The target is an AraC effector-binding domain-containing protein from Desulfomicrobium, possibly a single domain of it: MQIQRKNIPAAMVLESAATLTIPEIAAFAGKVIPMLLAEAESRGMAVTGPCIFTYDGCDGSPDKEFSLTVSFPVDACRGQGAFICKEVPAHECLCTDYRGPINGIGPAWSAFTPLALQQGLALQPVGREVYVEWIDQNNAENLVELQIPLQK

The starting design is a 71-residue minibinder: GSYLPSIEEVRERMEELIKIVKSSPSEKEKQDALEEMRKLLAYLKYMIYFYKNKRAKKLYEKYSKIYKELQ

Predicted structure:
Amino acid sequence: MQIQRKNIPAAMVLESAATLTIPEIAAFAGKVIPMLLAEAESRGMAVTGPCIFTYDGCDGSPDKEFSLTVSFPVDACRGQGAFICKEVPAHECLCTDYRGPINGIGPAWSAFTPLALQQGLALQPVGREVYVEWIDQNNAENLVELQIPLQK
Amino acid sequence: GSYLPSIEEVRERMEELIKIVKSSPSEKEKQDALEEMRKLLAYLKYMIYFYKNKRAKKLYEKYSKIYKELQ
Repeated sequence: MQIQRKNIPAAMVLESAATLTIPEIAAFAGKVIPMLLAEAESRGMAVTGPCIFTYDGCDGSPDKEFSLTVSFPVDACRGQGAFICKEVPAHECLCTDYRGPINGIGPAWSAFTPLALQQGLALQPVGREVYVEWIDQNNAENLVELQIPLQK
Repeated sequence: GSYLPSIEEVRERMEELIKIVKSSPSEKEKQDALEEMRKLLAYLKYMIYFYKNKRAKKLYEKYSKIYKELQ
């Protein structure tokens, strides 16, 4: 597993957040992703990049609640609607690529997290998944970038 | 479970929504089903544009036509 340190540029995002457990992710995402995309369209905002899942306070335990934010980068925040549009400031992260079916993403986090901690940098208790390439949940060619933001 | 809705899950839900609209048990139920179809069409467009998903394109062409007919 290769780990990189990189800068993430500031972005405008349209987002929805919930407090939930790991088994509840699929239902939440399945509901809000179409809603977010429909709202971006009706507010006159162009979606400019991949879907992003942000996990705040998740430790992999299926019983622990954490904050999940599902977001899409947009060209600008326009109009009004049900979802928050805001700037995510530029920041640094440690990252690695996971290629494979979605059921391997948990193991990929379990491999990535200890190696990230060994870098000796101050990390936020936040994980980001950037869905760079997506075919379907079982596809070996899916590409998800796993990111752990640095503390400031 | 998949974090992004699968194209098959979208197809299955679209067929359920079409049945609801054709059974029209109330105006509110009809309008809610049509609105959900619109949201799923937006998702299919995103899958076409960003991920070049060929199955999403096929479903979008089918269901956008049906959606217009059910209005």

The site includes a largely nonpolar helical face of the target (I33, P34, L37, A38, with acidic E41 alongside), a loop from V47 to C51, and the aromatic residues Y131 and W134. The binder meets it with its N-terminal loop and second helix. All structures and outcomes here are computed predictions, not laboratory measurements.

The first design combines K45Y, M47R and Y51V in the second helix. K45 forms a salt bridge with target E41, M47 grazes target W134, and Y51 hydrogen-bonds to the target's Y131 backbone while lying against E133 and W134. For predicted binding, the combination is strongly detrimental. No reliable pose emerges, and the blame cannot be divided among the replacements.

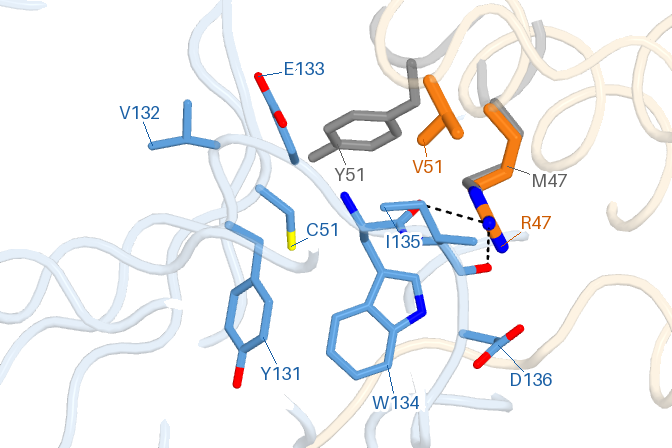
Y51V and M47R near target Y131, E133 and W134, with old side chains gray, new ones orange and target residues blue. These views use one predicted model apiece and draw its polar contacts as dashes; a bond that most other predictions lack is treated as absent in the text.

In the binder's loop, S2 touches target Q137 and hydrogen-bonds to it through its own backbone. If S2N is introduced, the expected verdict is no real change. Asparagine only brushes target A26, suggesting that the Q137 contact is dispensable.

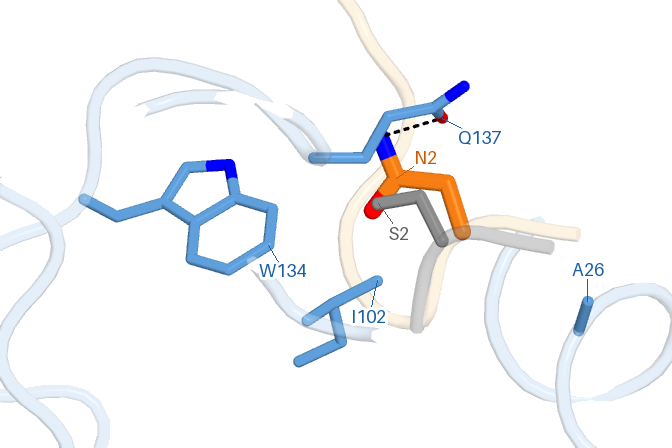
S2N with target A26 and Q137.

L4M replaces a loop leucine resting on target I33, Y131 and W134. Its computed effect on binding is neutral. Methionine keeps both aromatic partners and exchanges target I33 for C51, apparently an even trade.

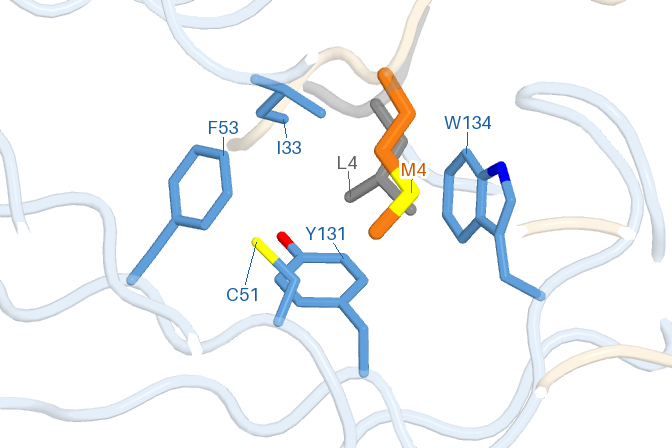
L4M among target I33, C51, Y131 and W134.

Y43L removes a second-helix ring that covers target I33, P34 and L37. Per the model, it probably does not alter affinity. Leucine retains only L37, so the ring's wider reach seems inessential.

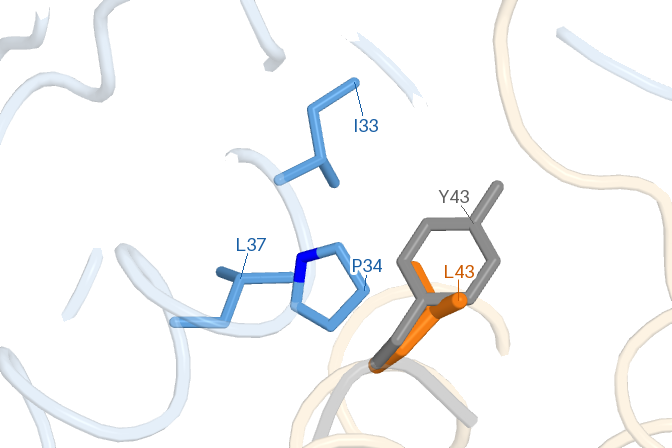
Y43L facing target I33, P34 and L37.

The next design joins L4I with K39L and A42M. L4 sits against target I33, Y131 and W134; in the second helix, K39 lies along target P34, M35 and A38, and A42 against target L37 and A38. For modelled binding, the set is highly detrimental. I4 adds target F53, L39 loses target A38, and M42 shifts from target L37 toward E41. Crowding at position 42 is plausible, though not isolated here.

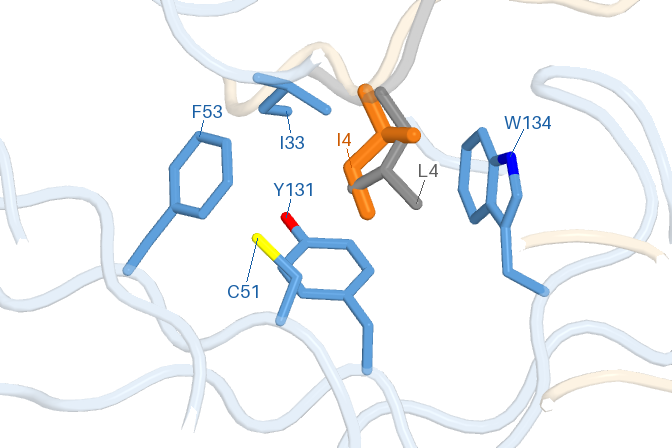
L4I with target I33, F53, Y131 and W134.

A42L alone enlarges the alanine facing target L37 and A38. The predicted verdict is impairment. Leucine touches target A38 and E41 but not L37, and E41's salt bridge passes from binder K45 to binder R38. A larger side chain probably disturbs the close approach of the helices.

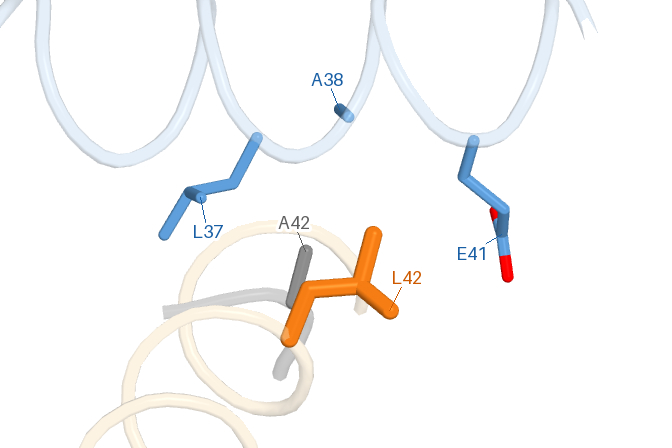
A42L opposite target L37, A38 and E41.

Farther along the helix, F50Q replaces a phenylalanine that leans on target G49. The effect on predicted binding is strongly positive. Glutamine contacts both G49 and P50 of the target, and a flexible polar group may suit this loop's backbone better than a hydrophobic ring. This design displaces the start as the running best.

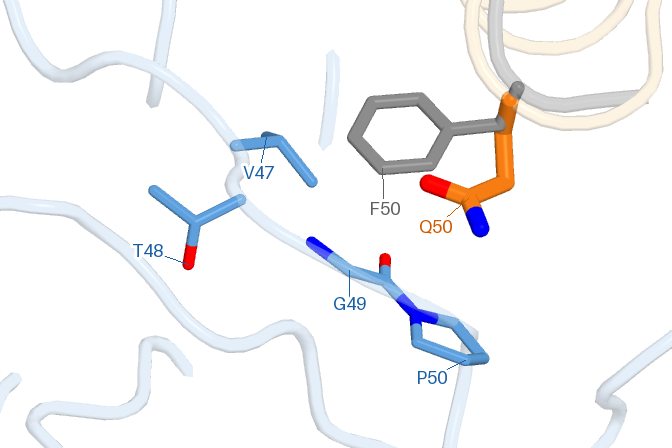
F50Q beside target G49 and P50.

On that background come L40F, M47R and Q50G. L40 touches target P34, M47 skims target W134, and Q50 meets target G49 and P50. Per the model, the trio probably lowers affinity sharply. F40 keeps its partner and R47 hydrogen-bonds to the target's I135 backbone, but G50 makes no lasting contact. Glycine may cost both packing and helix stability, although its share is unknown.

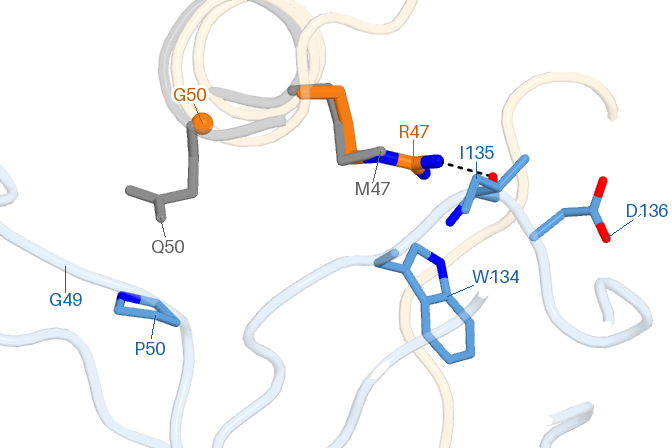
M47R and Q50G with target G49, P50, W134 and I135.

Y43W enlarges the ring lying over target I33, P34 and L37. For computed binding, this is detrimental. Tryptophan keeps the same partners, while binder P5 loses target G30 and other packing is gained. These contacts do not clearly explain the decline.

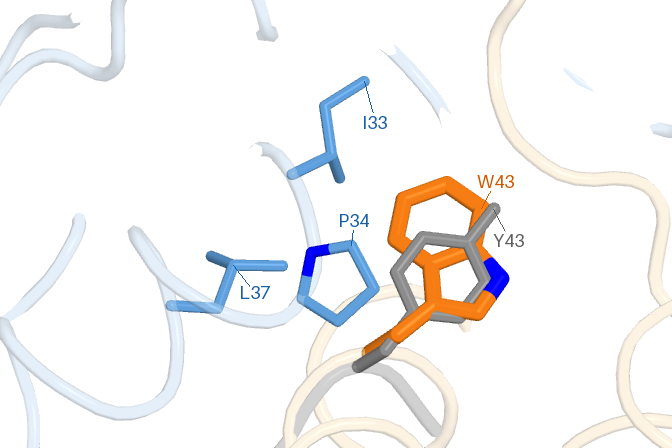
Y43W over target I33, P34 and L37.

R38K, Y43R and M47R are made together. R38 lightly touches target A38, E41 and S42, Y43 covers target I33, P34 and L37, and M47 just reaches target W134. The expected verdict is severe impairment. The binder cannot be placed with confidence. Charge against nonpolar surface is a possible cause, but no single replacement can be held responsible.

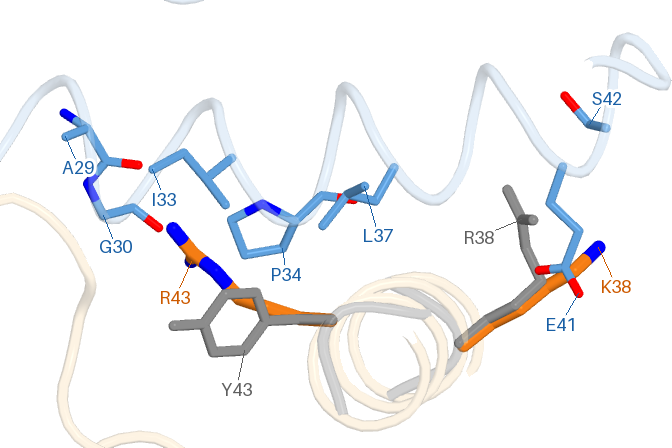
Y43R and R38K, overlaid on the earlier design's pose, near target I33, P34, L37 and E41.

A42F puts a ring where alanine meets target L37 and A38. Its modelled effect on binding is strongly negative. Phenylalanine touches both and also target E41, whose salt bridge with binder K45 disappears. As with leucine, the likely trouble is bulk in a tight space.

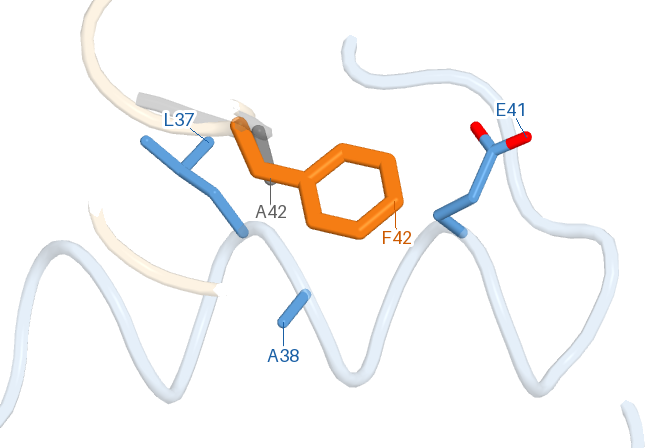
A42F opposite target L37, A38 and E41.

Y51H changes the tyrosine that bonds to the target's Y131 backbone and rests on E133 and W134. Predicted affinity probably stays level. Histidine preserves the packing and bonds to the target's W134 backbone instead, so another polar ring appears to serve.

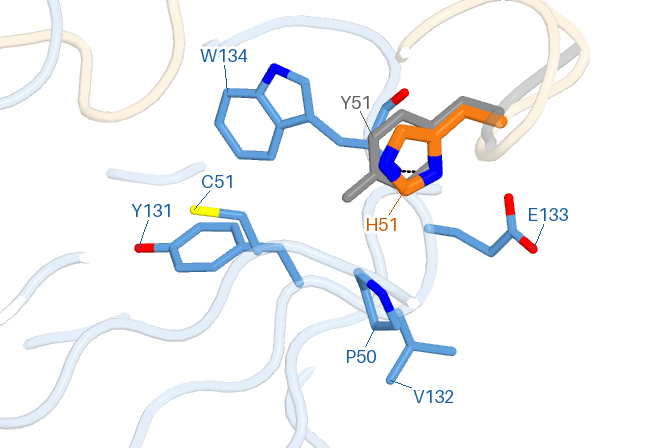
Y51H with target Y131, E133 and W134.

Y46Q replaces a second-helix tyrosine that contacts target L37, V47 and F72 and hydrogen-bonds to the target backbone at G49 and C51. For predicted binding, it is neutral. Glutamine retains L37, F72 and the G49 bond, which may be enough.

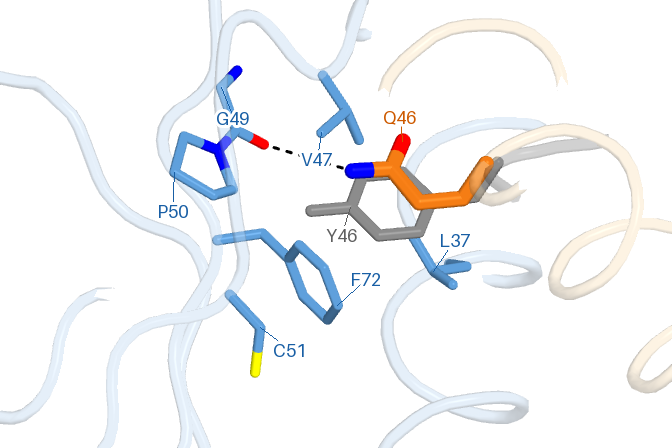
Y46Q among target L37, G49, C51 and F72.

Back in the loop, L4F replaces a leucine that, in the running best, touches target Y131 and W134. If it is introduced, the computed verdict is improvement. Phenylalanine also reaches target I33 and C51, and binder Y3 gains a backbone-to-backbone hydrogen bond with target G30. Although some contacts lapse elsewhere, the ring probably fills this aromatic-lined hollow more fully. L4F joins F50Q in the running best.

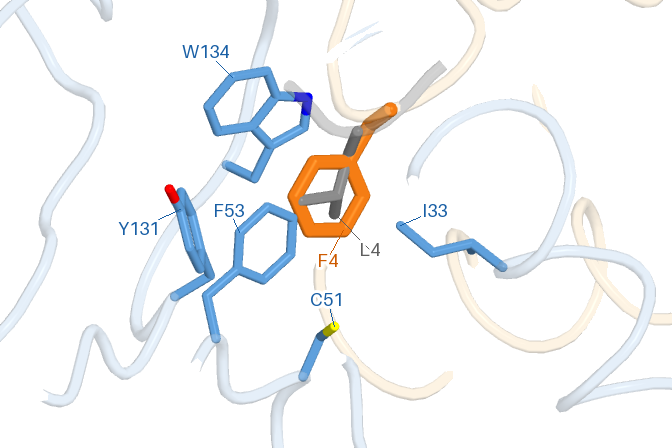
L4F among target I33, C51, Y131 and W134.

K39N shortens and neutralizes the side chain lying along target P34, M35 and A38. Its expected effect on binding is neutral, and it is not kept. Asparagine has the same partners, suggesting that the charge matters little.

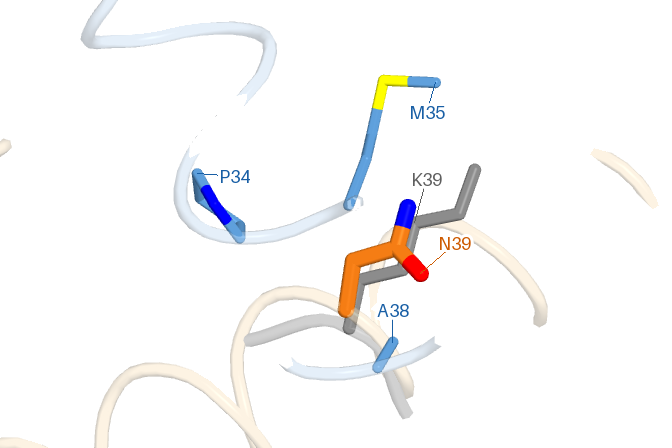
K39N beside target P34, M35 and A38.

Another design combines K39N with I7M in the first helix and Y49K in the second. K39 contacts target P34, M35 and A38, whereas neither I7 nor Y49 touches the target consistently. Per the model, the combination probably boosts affinity. N39 keeps its partners, M7 has no stable contact, and K49 hydrogen-bonds to the target's V47 backbone. Binder S2 and Y3 also gain hydrogen bonds to target Q137. Since K39N alone is neutral, the gain likely involves I7M, Y49K or both. All three enter the running best.

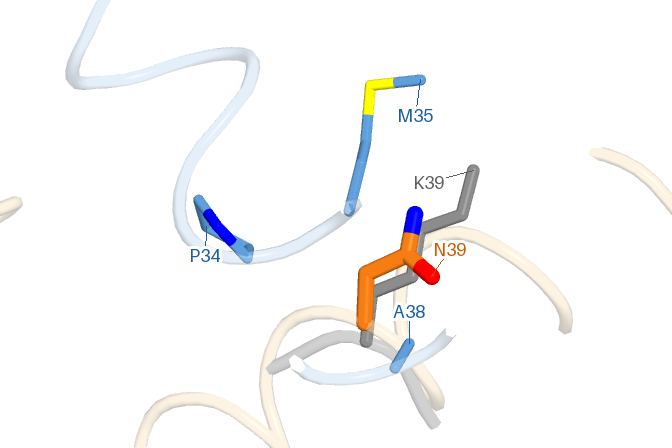
K39N, as part of the combined design, with target P34, M35 and A38.

N39L makes the residue facing target P34, M35 and A38 nonpolar. For modelled binding, it is neutral. Leucine holds the same contacts, so the position seems tolerant of varied chemistry.

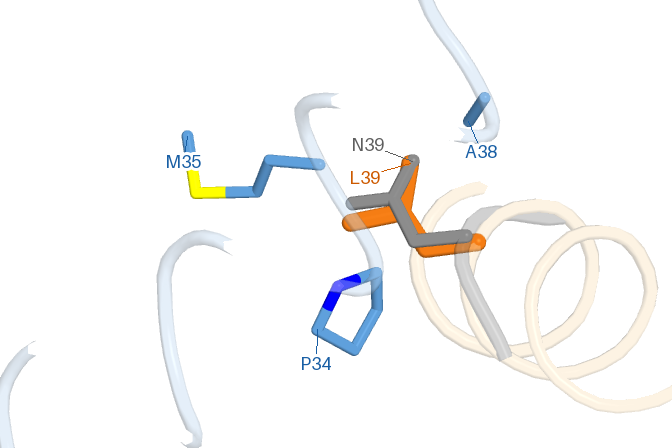
N39L beside target P34, M35 and A38.

Y51W enlarges the residue bonded to the target's Y131 backbone and set against E133 and W134. The predicted verdict is no appreciable change. Tryptophan adds packing against target Y131 and a hydrogen bond to the target's V132 backbone, while binder Q50 loses target P50. Extra contacts need not make a better design.

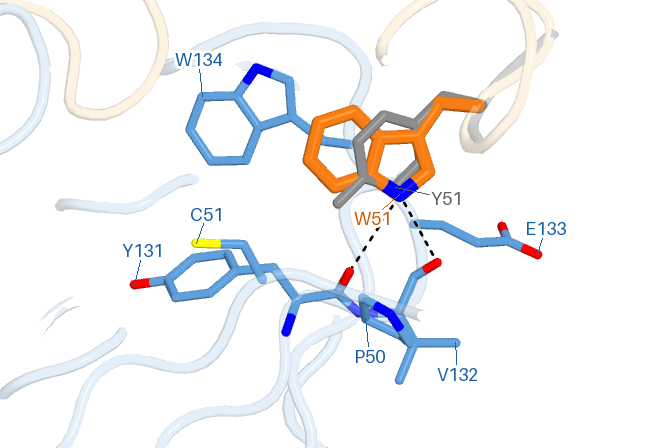
Y51W with target Y131, V132, E133 and W134.

The best design overall carries L4F, I7M, K39N, Y49K and F50Q, has a confidently modelled interface, and ranks far above the start in predicted binding: GSYFPSMEEVRERMEELIKIVKSSPSEKEKQDALEEMRNLLAYLKYMIKQYKNKRAKKLYEKYSKIYKELQ

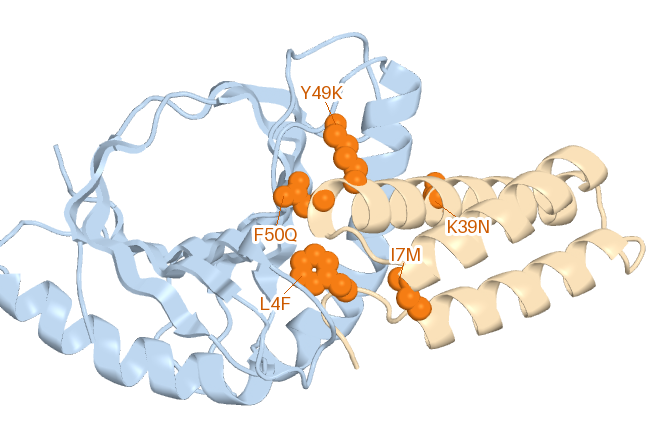
The final complex, with the target pale blue, the binder pale orange and side chains that differ from the start as orange spheres.

The predictions favor a binder that holds this target with both its N-terminal loop and its second helix. The clearest preferences are phenylalanine at position 4, against target I33, C51, Y131 and W134, and glutamine at 50, against target G49 and P50. Methionine at 7 and lysine at 49 are supported only in combination, alongside asparagine at 39. Position 42 is best left as alanine, close to target L37 and A38, with binder K45 free to pair with target E41.

Other contact positions allow more choice: lysine, asparagine or leucine at 39, tyrosine or leucine at 43, tyrosine or glutamine at 46, and a hydrogen-bonding ring at 51. The predictions disfavor bulk at 42 and tryptophan at 43. Arginine at 43 or 47, glycine at 50, and the joint loss of K45 and Y51 also deserve caution, though each is seen only alongside other replacements.